# Substitutions in a minibinder against a DUF4242 protein

The target is a bacterial DUF4242 domain-containing protein, possibly a single domain of it. Its site is a largely helical surface, flanked by loops, that mixes charged and nonpolar side chains.

Target sequence: MLRKYVIERNVAGIGAEPVEALCGIALQSNRVLDELGTGVQWLHSYVVDDKTYCVYLARDPELIREHARRAGIPADAIAEVKSVMEPTMAPA

Starting 85-residue minibinder: MKLSLEEAQRIARRAAEHGPRSAKLALKGIVGVFAADGVVDEEELERRIRRILGDFVDPRTLERLLEVSRADFREAREVEEERRR

Predicted complex (target, then binder):
Amino acid sequence: MLRKYVIERNVAGIGAEPVEALCGIALQSNRVLDELGTGVQWLHSYVVDDKTYCVYLARDPELIREHARRAGIPADAIAEVKSVMEPTMAPA
Amino acid sequence: MKLSLEEAQRIARRAAEHGPRSAKLALKGIVGVFAADGVVDEEELERRIRRILGDFVDPRTLERLLEVSRADFREAREVEEERRR
């Protein structure tokens, strides 16, 4: 069963990187994901000034750590998504 | 995944215009793709990196980028050889 995770990666200055640099990171990440198989999947990432918030599906967080190790990117925090809050949850 | 040499060169050149860190990030993905495919050997990869980046980074920075690229290339090649055993 795949669970959803948010990974924080501290990367100084990443928010100022051009799309070409982000493309390079994505190429490396995708190659590693292909090696690891379907038990870890990248959905998307939010890139801010000095950090990324990456959204993944994985069977367990060790696959996320192994992906990070092979791809040469940090995995400074890994949080399992327990639920999603949204405005429509509030009674009218 | 196929990445043409022309596309790889364009990506690396444009990244290098932003600075050596951007070039390093772009090269990491590019080097890994070519190492896994086996289309380009290490010597040819290094010649191309020197040709593309030599005008954008100082010689010391270029040698650091090559050192990192060699390490990335060898690591990716080792992983691919393990998978093919």
């Amino acid at each position: 069963m795949l669970r959803k995770y948010v990974i924080e990666r501290n990367v100084a200055g990443i928010g100022a990187e051009p799309v070409e640099a982000l493309c390079g990171i994505a190429l490396q990440s995708n190659r590693v994901l292909d090696e690891l198989g379907t038990g870890v999947q990248w959905l998307h990432s939010y890139v801010v000034d000095d950090k990324t918030y990456c959204v993944y599906l994985a069977r367990d967080p060790e696959l996320i750590r192994e992906h990070a190790r092979r791809a040469g990117i940090p995995a400074d925090a890994i949080a399992e998504v327990k639920s999603v809050m949204e405005p429509t949850m509030a009674p009218a | 995944m196929k990445l043409s040499l022309e596309e790889a060169q364009r990506i690396a050149r444009r990244a290098a215009e932003h600075g050596p860190r951007s070039a390093k990030l772009a090269l990491k993905g590019i080097v890994g793709v070519f190492a896994a495919d086996g289309v380009v050997d290490e010597e040819e990869l290094e010649r191309r990196i020197r040709r593309i980046l030599g005008d954008f980074v100082d010689p010391r920075t270029l040698e650091r980028l090559l050192e990192v690229s060699r390490a990335d290339f060898r690591e990716a090649r080792e992983v691919e050889e393990e998978r093919r055993r």

Binder helix 1 meets target Pro18 and Glu20, helix 2 runs past target Glu17, Ala21, Ile25 and Leu27, and helix 4 reaches target Glu35. All structures and binding effects here come from computation rather than measurement.

Each mutant of the binder is compared with the reference, the best design so far, initially the starting sequence. Substitutions come in pairs, so their individual roles can only be inferred.

## Mutant 1: Arg21 to Met, Gly32 to His

In helix 2, Arg21 hydrogen-bonds to the target's Ala12 backbone and forms a salt bridge with its Glu17, while Gly32 grazes target Arg31. How does this mutant fare?

Result: It is computed to be unfavorable, with no reliable binding pose. Methionine can make neither of arginine's polar interactions, a likely cost.

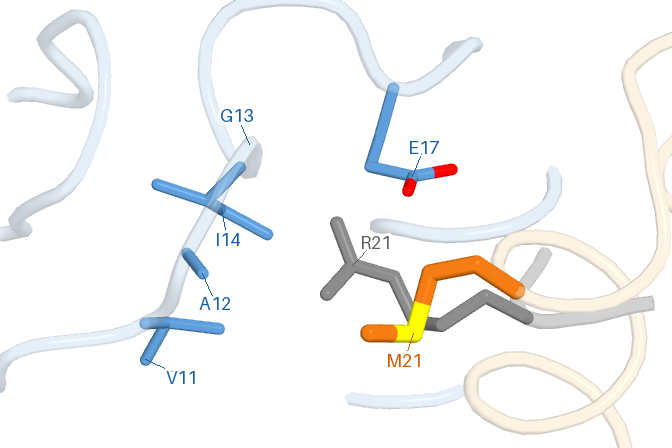
Arg21 to Met is shown near target Ala12 and Glu17, with the old side chain gray, the new one orange and target residues blue. In every panel, a dashed line is a polar contact in that particular model; the text follows the consensus of the predictions, so the two can differ.

## Mutant 2: Asp72 to Asn, Val79 to Ser

In helix 4, Asp72 has no lasting target contact and Val79 rests against target Glu35. What do neutral, polar replacements do?

Result: The pair is predicted to be advantageous and joins the reference. Ser79 hydrogen-bonds to target Glu35, whose carboxylate probably suits a hydroxyl better than a nonpolar group. Asn72 has no stable partner.

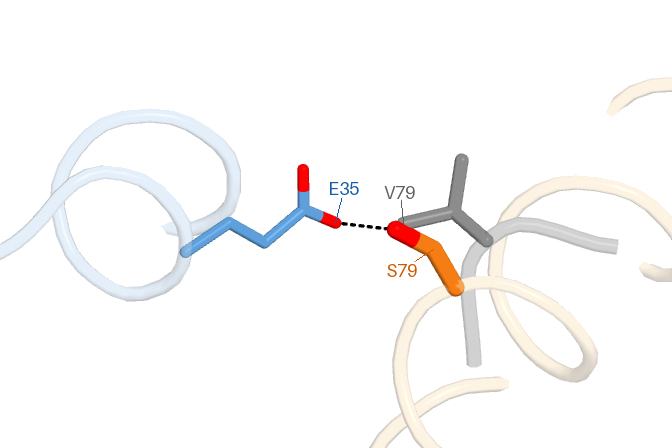
Val79 to Ser appears beside target Glu35.

## Mutant 3: Ile11 to Asn, Ala15 to Leu

In helix 1, Ile11 lies against target Glu20, which Ala15 only brushes. What happens when the first turns polar and the second grows?

Result: The mutant greatly underperforms in silico and cannot be placed reliably. Asparagine may give up useful packing, and leucine may crowd the target.

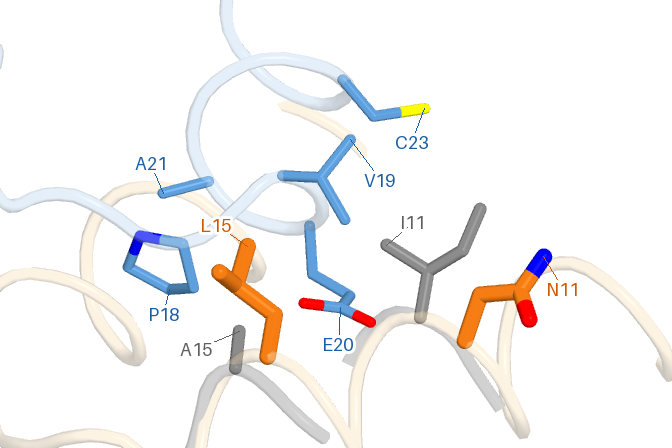
Ile11 to Asn and Ala15 to Leu are overlaid on the reference pose near target Glu20.

## Mutant 4: Leu25 to Trp, Lys28 to Arg

In helix 2, Leu25 contacts target Glu17, Ala21 and Ile25, and Lys28 leans on target Gln28. How do larger side chains compare?

Result: Computed to be highly favorable, this mutant becomes the reference. Trp25 covers target Ala21 and Ile25, Arg28 hydrogen-bonds to the target's Ala71 backbone, and binder Asn72 gains a hydrogen bond to target Gln28. The broad indole plausibly suits the nonpolar patch while the new bonds anchor its edge.

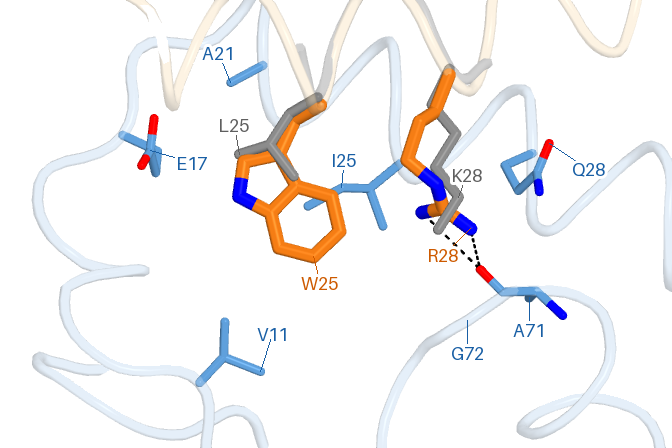
Leu25 to Trp and Lys28 to Arg appear with target Ala21, Ile25, Gln28 and Ala71.

## Mutant 5: His18 to Glu, Asn72 to Leu

His18 in helix 1 sits against target Pro18, and Asn72 bonds to target Gln28. What follows from replacing both?

Result: The change is predicted to be severely damaging, leaving the pose uncertain. Leucine cannot keep the hydrogen bond, and glutamate may be repelled by target Glu17 and Glu20.

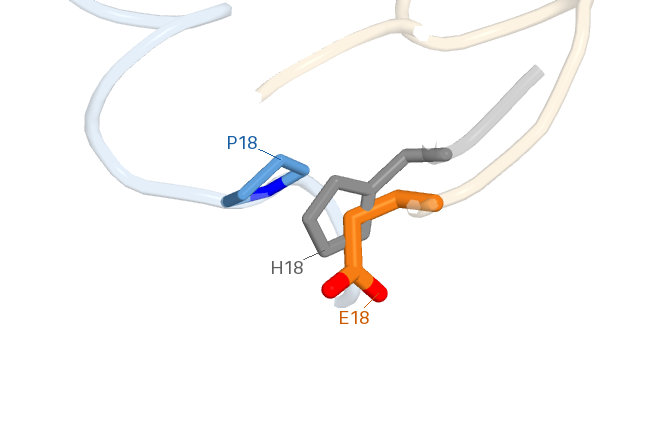
His18 to Glu is drawn beside target Pro18.

## Mutant 6: Gly29 to Thr, Ala36 to Lys

In helix 2, Gly29 skims target Gly24, Leu27 and Gln28, and Ala36 just reaches target Arg31. What does added bulk do here?

Result: It is computed to be very unfavorable, and no dependable complex emerges. Threonine may hold the helices apart, while lysine brings positive charge toward an arginine.

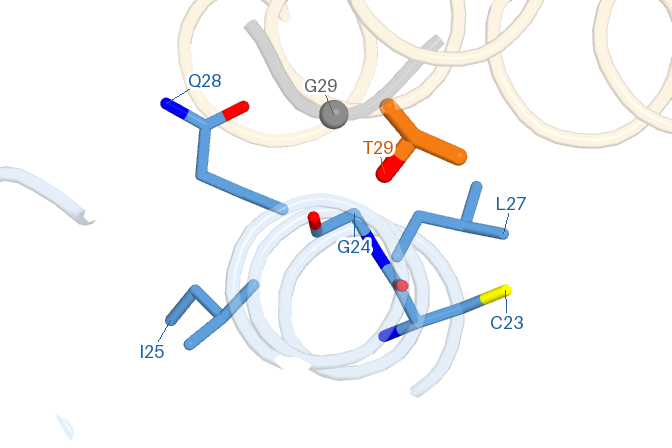
Gly29 to Thr is laid onto the reference pose near target Gly24, Leu27 and Gln28.

## Mutant 7: Ile11 to Phe, Val33 to Tyr

Ile11 contacts target Glu20, and Val33 in helix 2 meets target Leu27. How do aromatic rings fare?

Result: They underperform in silico. Both contacts persist and Phe11 also reaches target Cys23, so the contacts do not explain the decline.

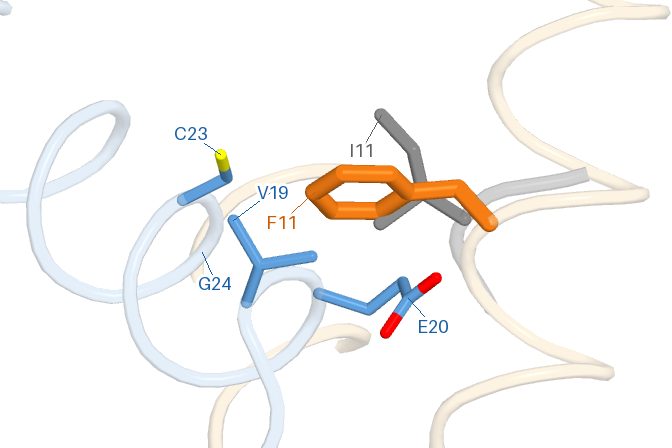
Ile11 to Phe appears with target Glu20 and Cys23.

## Mutant 8: Arg14 to Tyr, Asn72 to Gln

Arg14 in helix 1 lies along target Glu20, while Asn72 bonds to target Gln28. What do a ring and a longer amide bring?

Result: The pair is predicted to be strongly damaging, with no trustworthy pose. Losing positive charge beside a glutamate may matter, as may altered hydrogen-bond geometry.

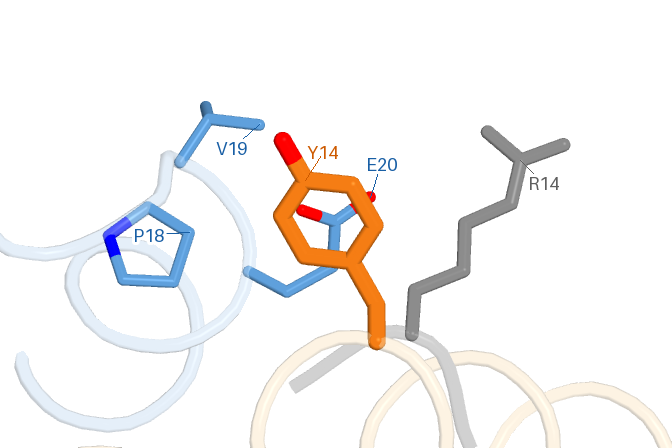
Arg14 to Tyr is shown near target Pro18 and Glu20.

## Mutant 9: Ile11 to Val, Glu75 to Asp

Ile11 rests on target Glu20, and Glu75 in helix 4 grazes target Arg70. What if each loses a carbon?

Result: The mutant underperforms badly in silico. Val11 still meets target Glu20, but Asp75 has no lasting contact. Binder Trp25 gains target Ile73, while binder Arg83 loses target Glu35. These shifts do not clearly explain so large a drop.

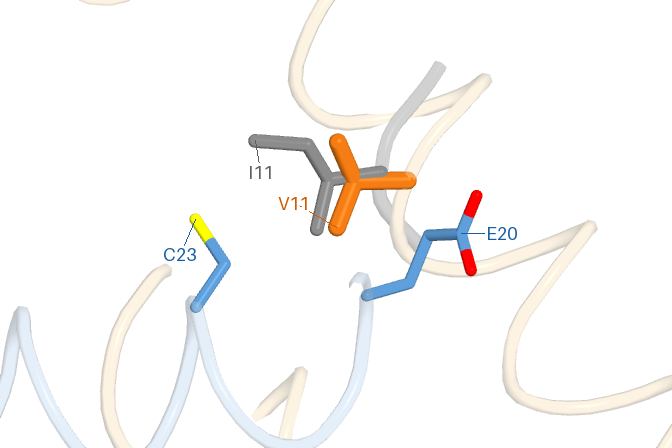
Ile11 to Val is drawn with target Glu20 and Cys23.

## Mutant 10: Ser22 to Ala, Ala36 to Val

In helix 2, Ser22 hydrogen-bonds to target Glu17 and touches target Pro18, while Ala36 brushes target Arg31. How do more hydrophobic residues compare?

Result: They are computed to be favorable, and both enter the reference. Ala22 loses the bond but stays against target Pro18, and Val36 now presses on target Arg31. Better nonpolar packing may outweigh the lost bond.

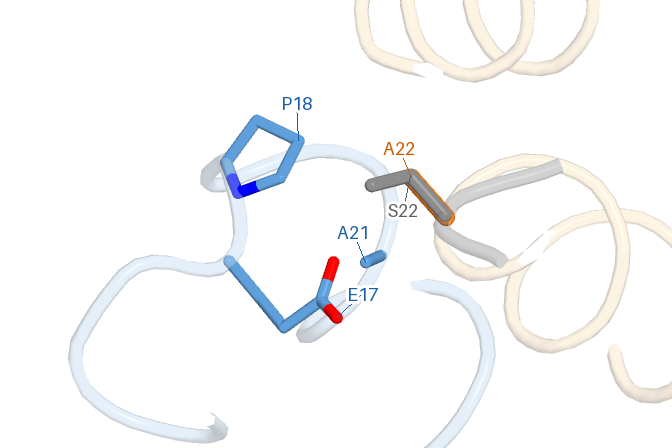
Ser22 to Ala appears near target Glu17, Pro18 and Ala21.

## Mutant 11: Ile11 to Val, Arg28 to Phe

Ile11 touches target Glu20, and Arg28 bonds to the target's Ala71 backbone. What is the effect of exchanging them for valine and phenylalanine?

Result: This is predicted to be heavily damaging. Val11 keeps its contact, Phe28 lies against target Gln28, and binder Glu80 comes near the like-charged target Glu35. The lost backbone bond and that repulsion probably contribute, though valine may share the blame.

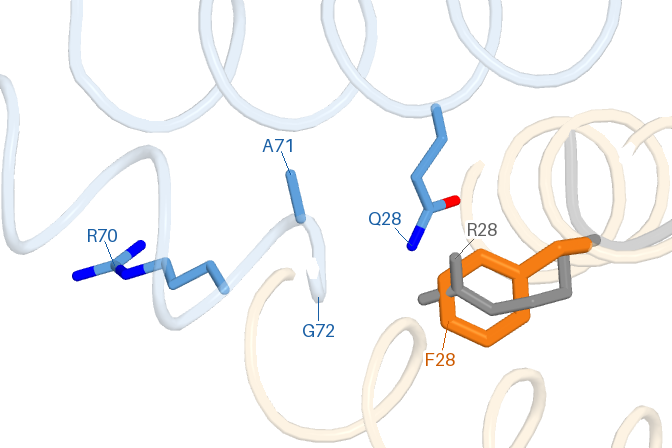
Arg28 to Phe is shown with target Gln28 and Ala71.

## Mutant 12: Ala15 to His, Arg83 to Glu

Ala15 lightly contacts target Glu20, and Arg83 in helix 4 rests against target Glu35. What do a ring and a charge reversal do?

Result: The combination is computed to be highly unfavorable, and its placement is unresolved. Histidine may not fit, and Glu83 would likely repel target Glu35.

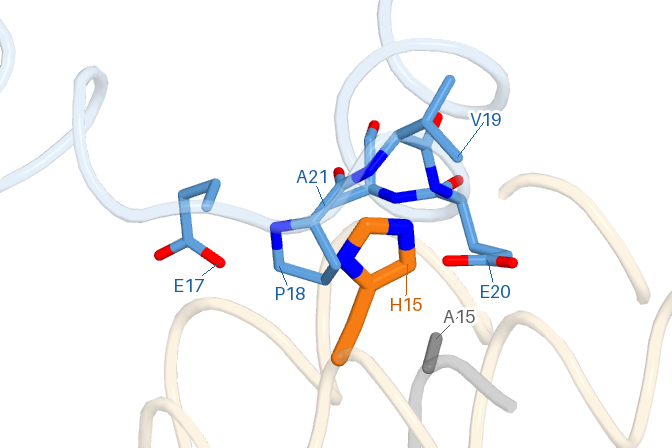
Ala15 to His is overlaid on the reference pose near target Pro18 and Glu20.

## Mutant 13: Ala15 to Leu, Asn72 to Asp

Ala15 borders target Glu20, and Asn72 bonds to target Gln28. What happens with leucine at the first position and the original aspartate at the second?

Result: The mutant sharply underperforms in silico, without a credible pose. Leucine may again crowd the interface, and aspartate lacks the amide's hydrogen-bond donor.

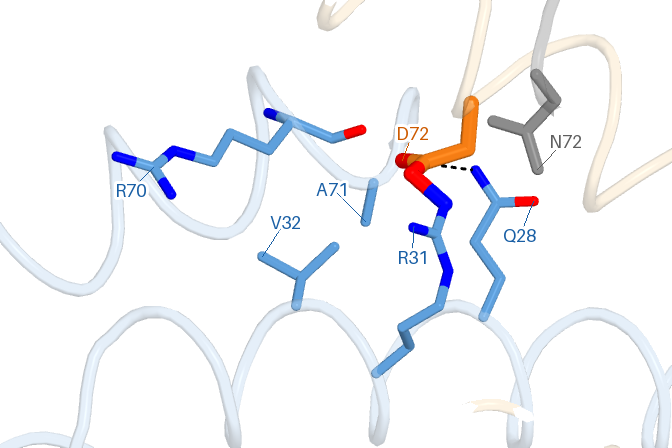
Asn72 to Asp appears with target Gln28, Arg31 and Arg70.

## Mutant 14: Ala22 to Asp, Ala76 to Lys

Ala22 sits against target Pro18, and Ala76 in helix 4 against target Arg31. How do charges fare here?

Result: They are predicted to be very damaging, and no convincing complex forms. Each probably meets its own charge, Asp22 near target Glu17 and Lys76 near target Arg31.

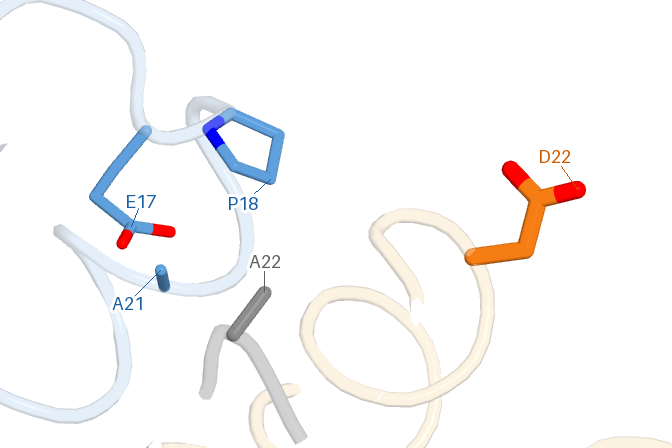
Ala22 to Asp is laid onto the reference pose beside target Glu17 and Pro18.

## Mutant 15: Arg28 to Asn, Val33 to Ile

Arg28 reaches the target's Ala71 backbone, and Val33 contacts target Leu27. What if one shortens and the other lengthens?

Result: The pair is computed to be strongly unfavorable. Ile33 retains its contact, but Asn28 only grazes target Gln28, apparently too short for the backbone bond.

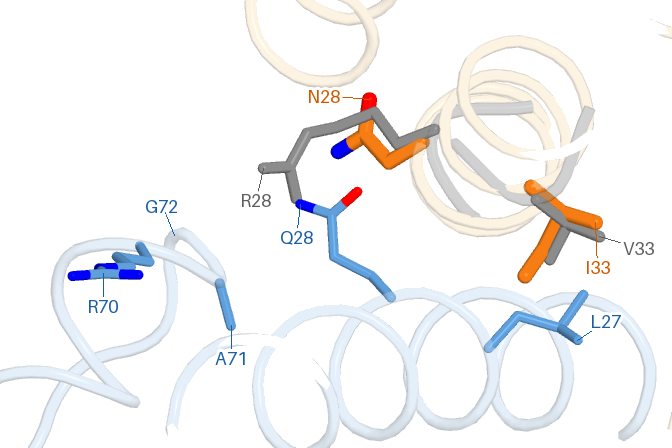
Val33 to Ile and Arg28 to Asn appear with target Leu27, Gln28 and Ala71.

## Mutant 16: Ala15 to Tyr, Val36 to Gln

Ala15 skims target Glu20, while Val36 leans on target Arg31. How do larger, more polar residues compare?

Result: They underperform by a wide margin in silico, with the pose in doubt. Tyrosine may be too bulky, and flexible glutamine may pack less well than valine.

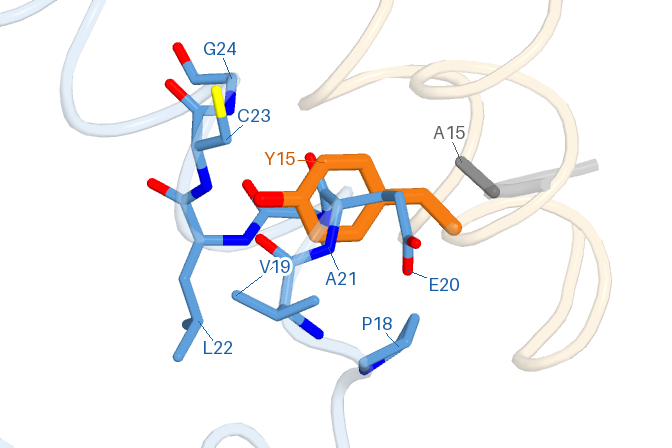
Ala15 to Tyr is overlaid on the reference pose near target Glu20 and Ala21.

## Mutant 17: Ala22 to Ser, Ala26 to Leu

Ala22 touches target Pro18, and Ala26, a turn along helix 2, brushes target Glu20, Ala21 and Gly24. What comes of restoring serine while adding leucine?

Result: The change is predicted to be severely damaging and yields no reliable arrangement. Earlier references accommodate Ser22, so crowding by Leu26 is the likelier cause.

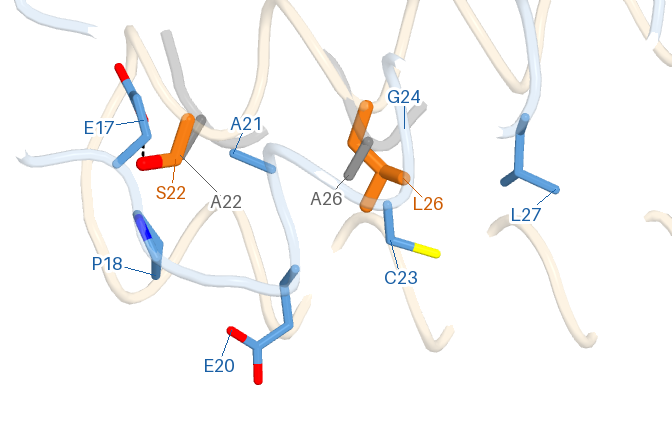
Ala22 to Ser and Ala26 to Leu appear with target Pro18, Glu20, Ala21 and Gly24.

## Mutant 18: Ala26 to Ile, Gly29 to Ser

Ala26 and Gly29 both make light contact with the target helix around its Gly24. What does enlarging them together do?

Result: It is computed to be very unfavorable, and the binder's position is uncertain. The facing helices probably leave little room for either side chain.

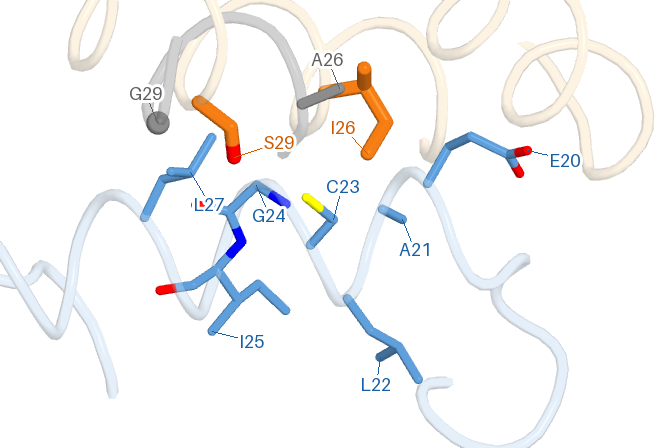
Gly29 to Ser and Ala26 to Ile are laid onto the reference pose near target Ala21, Gly24 and Leu27.

## The final design

The best design is mutant 10, which far outperforms the start in silico and has a confidently predicted interface. It carries Ser22 to Ala, Leu25 to Trp, Lys28 to Arg, Ala36 to Val, Asp72 to Asn and Val79 to Ser.

Final sequence: MKLSLEEAQRIARRAAEHGPRAAKWALRGIVGVFAVDGVVDEEELERRIRRILGDFVDPRTLERLLEVSRANFREARESEEERRR

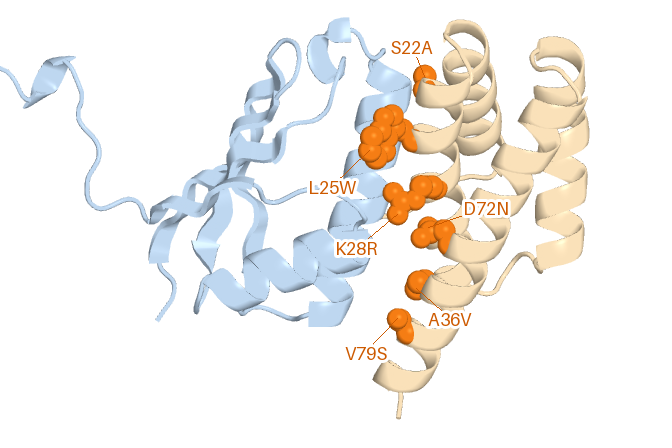
The final complex shows the target in pale blue, the binder in pale orange and side chains changed from the start as orange spheres.

## What this target wants from a binder

The predictions favor an interface built on binder helix 2. It places a broad aromatic at position 25 over target Ala21 and Ile25, with Arg21 reaching target Ala12 and Glu17, and Arg28 reaching the target's Ala71 backbone. Compact nonpolar residues suit binder positions 22, 33 and 36, against target Pro18, Leu27 and Arg31 respectively.

On either side, the favored binder keeps Ile11 and Arg14 against target Glu20, His18 against target Pro18, Asn72 bonded to target Gln28, Ala76 against target Arg31, and Arg83 against target Glu35. The role of binder Ser79 is less certain, since its hydrogen bond is absent from the final interface.

The predictions disfavor mutants that enlarge binder Ala15, Ala26 or Gly29, remove the anchoring arginines, or put acids near the target's glutamates or lysines near its Arg31, although no substitution is tested alone. A light contact can leave room to grow, as it seems to at binder position 36, but on this surface it more often appears to mark a tight fit.